# Tuning a minibinder against a DUF6378 protein

The target is a DUF6378 domain-containing protein, possibly just one domain of it. Its binding site is mostly helical and mixes nonpolar side chains with charged ones.

Target sequence: MTDGADILTEAHHLITGPRQAEYSHPFDDYYKVKELFYQMTGIMLTVKQAVTFMVCVKMARLSTNLENDVWKRDTVVDAAGYLGCLAMVHEHSDQRLRDLRRIDADLE

Starting binder, 67 residues: MSRSRSRSRSKAEIIREIRTAKSNGIGFDDIEKLARKIVDHGIDLDDPELQALLKEFRDAFQREFRR

Predicted starting complex, target first:
């Protein structure tokens, strides 16, 4: 098994592990992140953009590390995990939109 | 079962980190770290002390980045 596959397995465990089962849904977590981002910067993101911001921070750190000949495996794992969360947030947002569209269709 | 002590300790850590980031120069890496800690510890963003500190951070951030 290659280290690439191990990295993805670790990211999978981070986003599906006991922490998530015991504490909160990813949408709620990154809703807090978008609010925090607004409180700290004055810039209002969507929830999906807040997750994307977290990915971008990890990618920027990775780029700097590579310029210095440093491999930060944990950064790659975290970035992969945030991408998984982005998909979960997107799926949650689509469910809410589908519910609203169903209500509109019922009113036709 | 003790419910309040963990959250108070985590809030104090976040406040210290915000104050440190403000003093050392503001970066998006700092914001990501704080956001992750808030998520991991379930911190209540409605706390008045935290809100006041975040507003000071925002004012400093907007000065450096224009708006």
């Amino acid at each position: 098994m290659t280290d690439g596959a191990d990295i993805l397995t670790e990211a999978h465990h981070l986003i599906t592990g006991p922490r998530q089962a015991e504490y909160s849904h990813p949408f709620d977590d990154y809703y807090k992140v978008k609010e925090l981002f607004y409180q700290m910067t004055g810039i209002m993101l969507t929830v999906k953009q807040a997750v994307t911001f977290m990915v971008c921070v990890k990618m920027a750190r990775l780029s700097t590390n590579l310029e210095n000949d440093v491999w930060k495996r944990d950064t790659v794992v975290d970035a992969a995990g945030y991408l998984g969360c982005l998909a979960m947030v997107h799926e949650h947002s689509d469910q809410r939109l589908r519910d609203l569209r169903r209500i509109d269709a019922d009113l036709e | 079962m003790s419910r309040s002590r963990s959250r108070s300790r985590s809030k104090a850590e976040i406040i210290r980190e915000i104050r440190t980031a403000k003093s050392n120069g503001i970066g998006f890496d700092d914001i990501e770290k704080l956001a992750r800690k808030i998520v991991d510890h379930g911190i209540d963003l409605d706390d008045p002390e935290l809100q006041a500190l975040l507003k000071e951070f925002r004012d400093a951030f907007q000065r450096e980045f224009r708006r």

All structures and outcomes here are predicted, not measured, and real binding may differ. Each trial makes substitutions in the reference, the best binder so far. Residues belong to the binder unless marked as the target's.

## Trial 1: D29E+A35I

What would you expect from applying D29E+A35I?

Result: Expect stronger binding, probably. Both become part of the reference.

In helix 2, E29 keeps the salt bridge to target R61 and also reaches target V57. A35 touched target V33 and M54, whereas I35 meets target V33, L36, F37 and M40. The larger side chain plausibly fills this nonpolar patch better, though either substitution could be responsible.

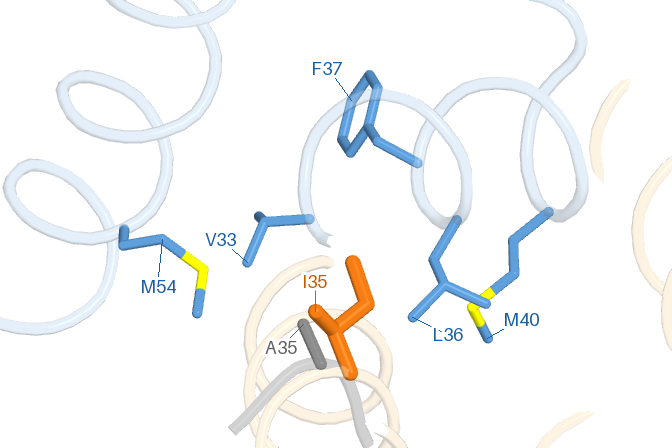
A35I beside target V33, L36, F37, M40 and M54, with the old side chain gray, the new one orange and target residues blue. Only one of the repeated predictions is pictured each time, with dashes for its possible hydrogen bonds; the discussion ignores those that don't recur across predictions.

## Trial 2: R36Q+D40E+L54I+F57Y

Would R36Q+D40E+L54I+F57Y outcompete the reference?

Result: No, it is predicted to lose.

In helix 2, Q36 escapes a like charge, target R19, but gives up target M54 and only grazes target Y82. Position 40 stays unengaged. In helix 3, I54 keeps its predecessor's partners, while Y57 nearly loses target M40. Thinner nonpolar contact may explain the decline.

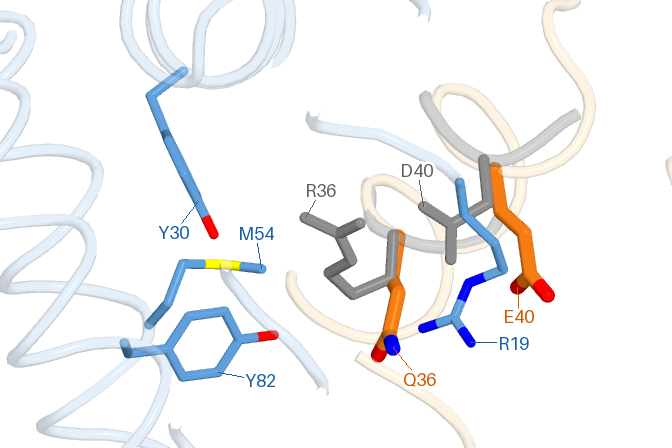
R36Q and D40E with target R19, Y30, M54 and Y82.

## Trial 3: L34I+L54F

Is L34I+L54F enhancing, neutral or detrimental for affinity?

Result: Enhancing, the model predicts. This is the new reference.

Position 34 in helix 2 rests against target M40 either way. F54 keeps target Q39 and M40 and adds target L36. The ring's broader surface is a plausible, though unisolated, source of the gain.

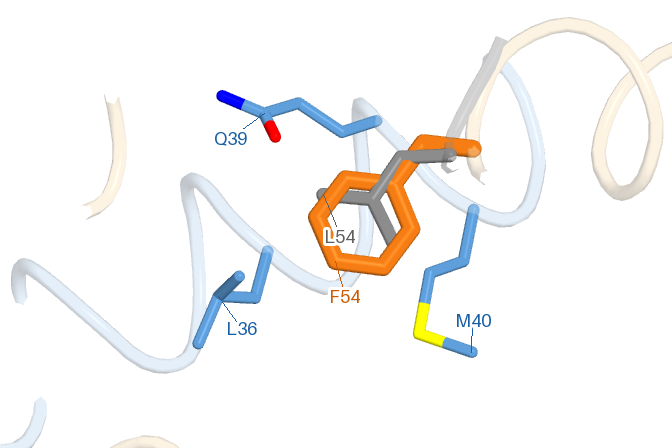
L54F with target L36, Q39 and M40.

## Trial 4: R3Y+E29D+I31P+F57Y

How should binding respond to R3Y+E29D+I31P+F57Y?

Result: Expect far weaker binding.

The model cannot place this variant reliably. In the reference, I31 of helix 2 lies against target F37, M40 and F53, and proline would likely disturb that helix. The substitutions also shorten E29, add a hydroxyl near target M40 and alter the unengaged loop residue R3, so the cause is uncertain.

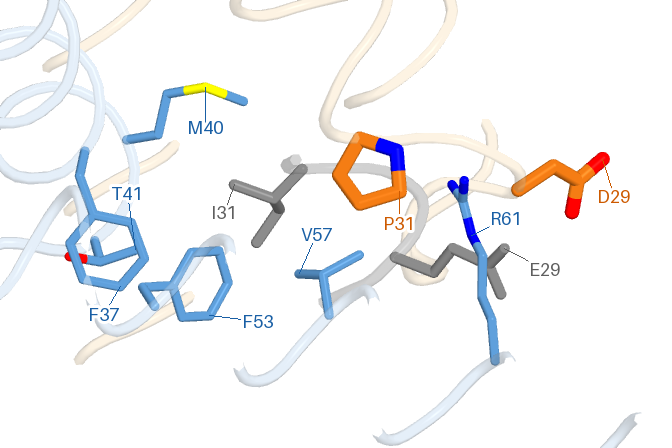
I31P and E29D with target F37, M40, T41, F53, V57 and R61.

## Trial 5: I38R+F54W+F57L+R58D

Could I38R+F54W+F57L+R58D beat the reference?

Result: No, it is predicted to lose heavily.

No dependable complex emerges. Arginine puts charge where I38, in helix 2, touched target L36, and both rings beside target M40 are replaced. R58, in helix 3, lay along target M40, T41 and G42 and hydrogen-bonded to the backbone of target Q39, which a short aspartate is unlikely to reproduce.

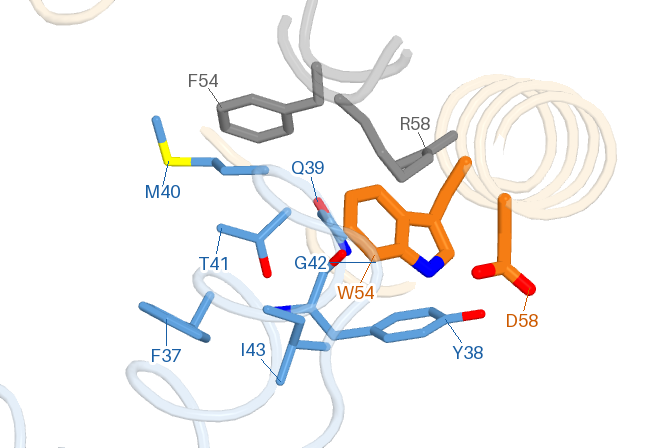
R58D and F54W, laid onto the earlier pose, with target F37 through I43.

## Trial 6: I31T+F61N

How would you classify the effect of I31T+F61N on affinity?

Result: Strongly detrimental, by prediction.

The binder's placement becomes uncertain. I31 covered target F37, M40 and F53, and F61 in helix 3 covered target T41 and I43. Smaller, polar replacements probably suit these surfaces poorly.

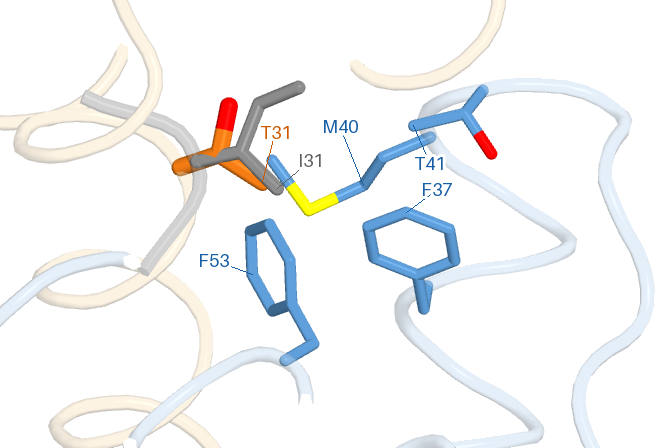
I31T with target F37, M40, T41 and F53.

## Trial 7: F54N+Q62Y

What would you expect from F54N+Q62Y?

Result: Weaker binding is the likely prediction.

N54 gains a hydrogen bond to target Q39 but loses target L36. In helix 3, Y62 retains the bond to target T41's backbone and leans on that residue, while F61 loses target I43. The additions apparently do not repay the lost nonpolar contact.

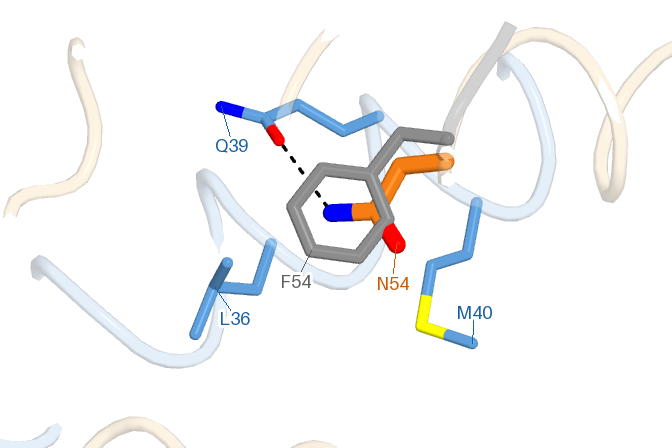
F54N with target L36, Q39 and M40.

## Trial 8: I31W+I38L

Would I31W+I38L win against the reference?

Result: No, it is expected to fall far behind.

Both positions stay nonpolar, yet the model finds no convincing fit. Tryptophan may crowd the space by target F37, M40 and F53, and leucine presents a different shape to target L36. Hydrophobicity alone seems insufficient.

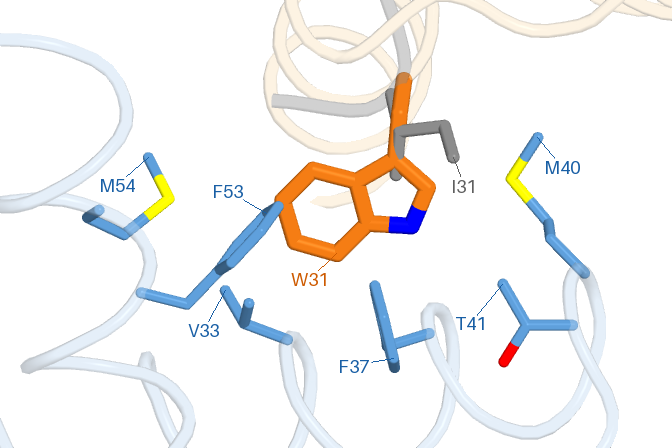
I31W with target V33, F37, M40, T41, F53 and M54.

## Trial 9: S23A+R36K+L45Y+R66L

Does S23A+R36K+L45Y+R66L enhance affinity, leave it alone or harm it?

Result: It enhances predicted affinity, and all four are carried forward.

L66, in the tail, finds target I43, where arginine had no steady partner. Loop residue Y45 keeps target K32 and L36. K36 only brushes target M54 and Y82, shedding both a salt bridge to target D78 and a like-charge encounter with target K58. Position 23 in helix 1 stays unengaged. The added nonpolar contact may help, but credit cannot be assigned.

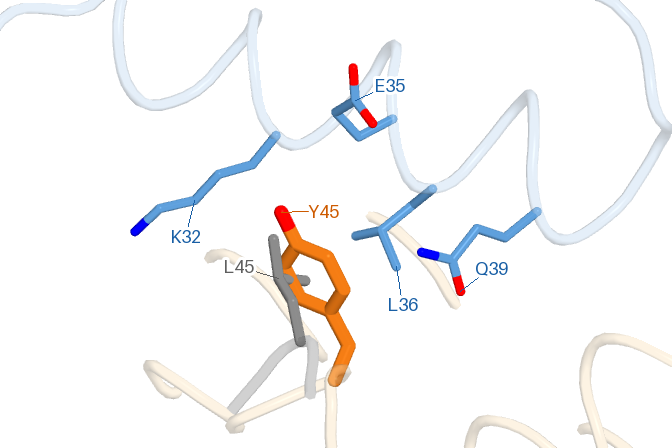
L45Y with target K32, E35, L36 and Q39.

## Trial 10: I14S+D46K

What should happen to binding with I14S+D46K?

Result: Expect it to weaken.

Neither position steadily touches the target before or after, so contacts do not explain this. Losing a nonpolar residue from helix 1 or reversing a loop charge might unsettle the binder's own fold.

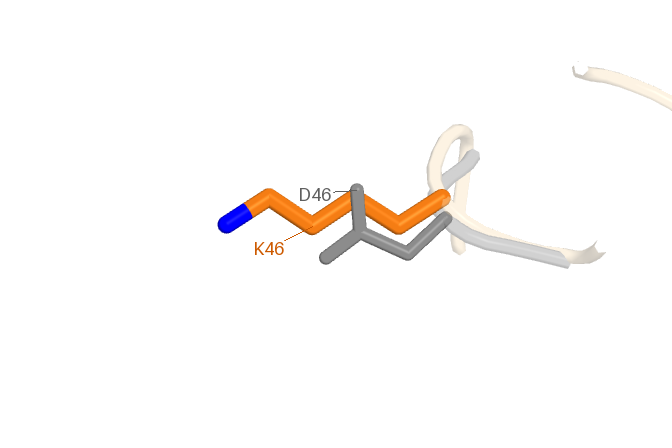
D46K, with no target residue near enough to draw.

## Trial 11: R3E+F65Y

Would R3E+F65Y outcompete the reference?

Result: Plausibly not; they look evenly matched in the model, and the reference stays.

Position 3 in the opening loop and position 65 in helix 3 remain without steady partners, which fits the outcome. I31 loses target M40 at no evident cost.

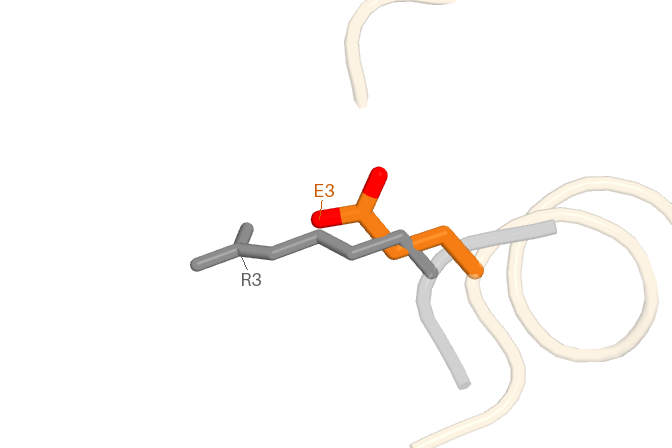
R3E, with no target residue near enough to draw.

## Trial 12: D40E+Y45D+F54I+F61S

Is D40E+Y45D+F54I+F61S enhancing, neutral or detrimental?

Result: Severely detrimental to predicted affinity.

The model settles on no trustworthy arrangement. D40 had no steady partner, but Y45, F54 and F61 together spanned target K32, L36, Q39, M40, T41 and I43. Removing their rings probably strips away too much contact surface.

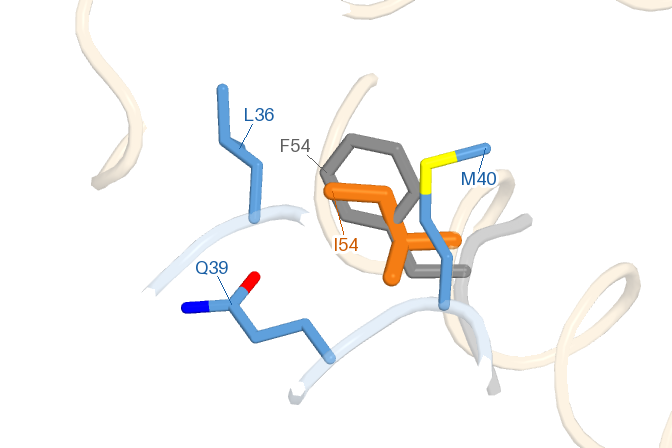
F54I with target L36, Q39 and M40.

## Trial 13: Q51D+F54G+R58P+Q62M

What would you expect from Q51D+F54G+R58P+Q62M?

Result: Expect much weaker binding.

The binding mode becomes unclear. All four sit in helix 3, where Q51 and R58 hydrogen-bonded to target Q39, and Q62 to target T41. Those bonds are put at risk, the F54 ring disappears, and glycine and proline may destabilize the helix.

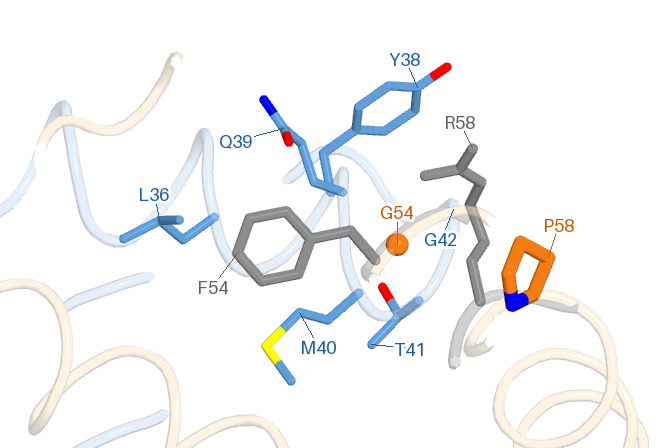
R58P and F54G, laid onto the earlier pose, with target L36, Y38, Q39, M40, T41 and G42.

## Trial 14: I31E+I38V

Could I31E+I38V overtake the reference?

Result: No, it is predicted to lose by a wide margin.

The model cannot seat this binder with confidence. Glutamate would bring charge against nonpolar target F37, M40 and F53, likely a costly burial, while valine shortens the reach toward target L36.

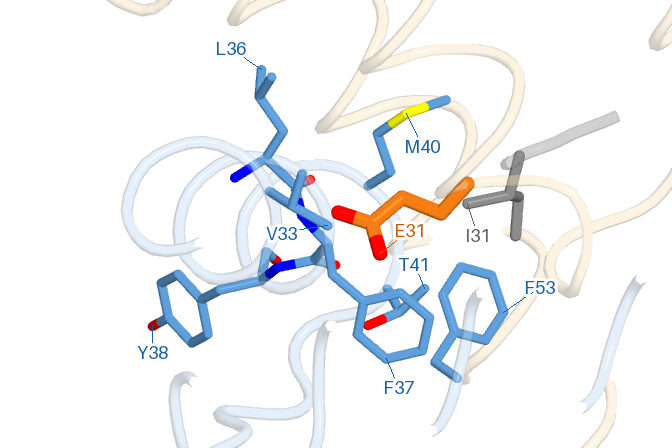
I31E, laid onto the earlier pose, with target V33, L36, F37, Y38, M40, T41 and F53.

## Trial 15: M1I+R9I+I15M+R67Q

How would you classify M1I+R9I+I15M+R67Q?

Result: Enhancing for predicted affinity. It becomes the reference.

The previously unengaged N-terminus now docks. I1 nestles against target L14, D78, G81 and Y82, with a backbone hydrogen bond to Y82, and R3 forms a salt bridge with target D78. Positions 9, 15 and 67 remain unengaged. The added patch may outweigh what helix 2 loses: I31's contact with target F53, and E32's bonds to target K58 and Y82. M1I is not tested alone.

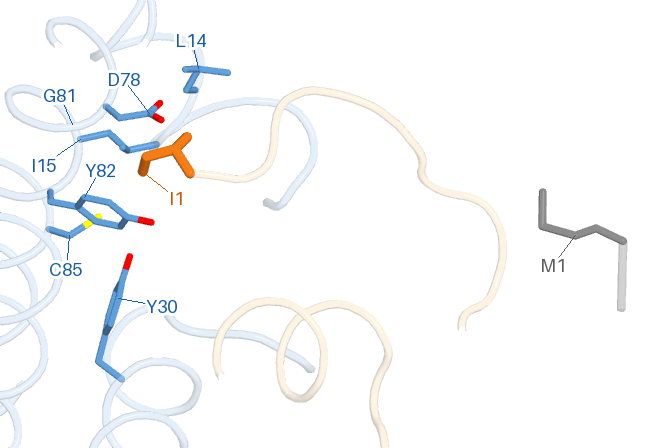
M1I, with the old binder laid onto the new pose, beside target L14, I15, Y30, D78, G81, Y82 and C85.

## Trial 16: I31A+Y45N

How should binding respond to I31A+Y45N?

Result: Expect weaker binding, likely.

A31 no longer reaches target F37 or M40. N45 keeps target L36 but loses target K32 and the tyrosine's hydrogen bond to target E35. Both side chains seem too short for their places.

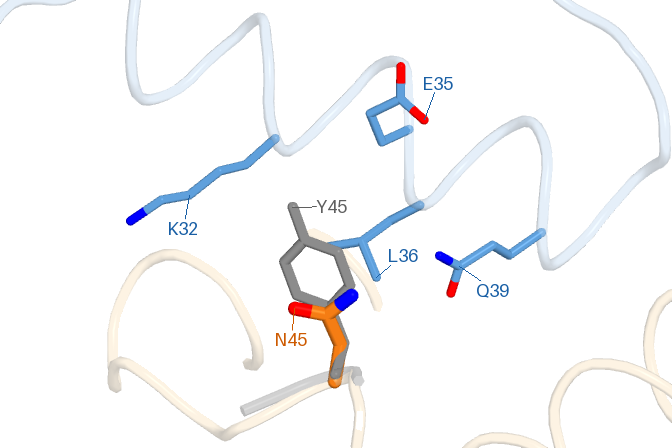
Y45N with target K32, E35, L36 and Q39.

## Trial 17: F28H+E29Q+Q51L+F57M

Would F28H+E29Q+Q51L+F57M outcompete the reference?

Result: No, the model suggests it would lose.

In helix 2, H28 keeps target F53 but trades target F37 for V57, and uncharged Q29 gives up the salt bridge to target R61. L51 cannot hydrogen-bond to target Q39, while M57 still touches target M40. The lost polar pairings may contribute, even though E32 regains its bridge to target K58.

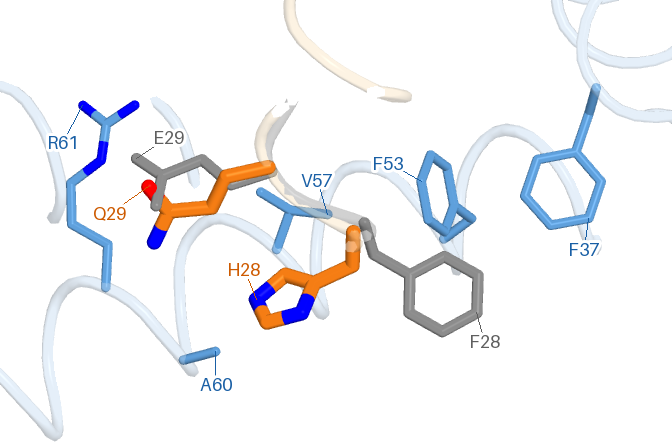
F28H and E29Q with target F37, F53, V57, A60 and R61.

## What this target wants from a binder

The best design overall comes from trial 15 and carries the substitutions of trials 1, 3, 9 and 15. Its interface is confidently modelled, and it is predicted to bind far better than the start.

Final sequence: ISRSRSRSISKAEIMREIRTAKANGIGFEDIEKIIKKIVDHGIDYDDPELQALFKEFRDAFQREFLQ

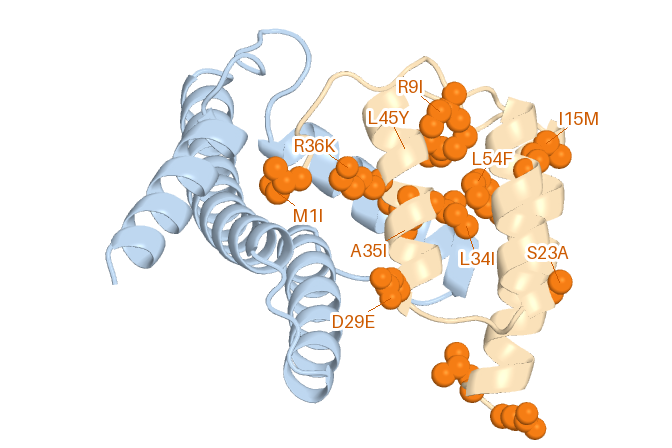
The final complex, with the target pale blue, the binder pale orange and side chains that differ from the start as orange spheres.

The predictions favor well-fitted nonpolar side chains over target L36, F37, M40 and F53: isoleucine at binder positions 31, 34, 35 and 38, and phenylalanine at 28, 54 and 57. Y45 flanks this patch, F61 and L66 cover target I43, and I1 reaches a further patch by target L14 and Y82.

Around the edges, they favor glutamate at 29 for target R61, arginine at 3 for target D78 once the N-terminus docks, and hydrogen bonding from Q51, R58 and Q62 to target Q39 and T41.

They disfavor charge in the nonpolar patch, loss of the interface rings, and proline or glycine in the contacting helices. Every variant replacing I31, I38, F57 or F61 fares worse, and even residues away from the target can matter. Because substitutions always come in groups, these preferences are inferences from the overall pattern.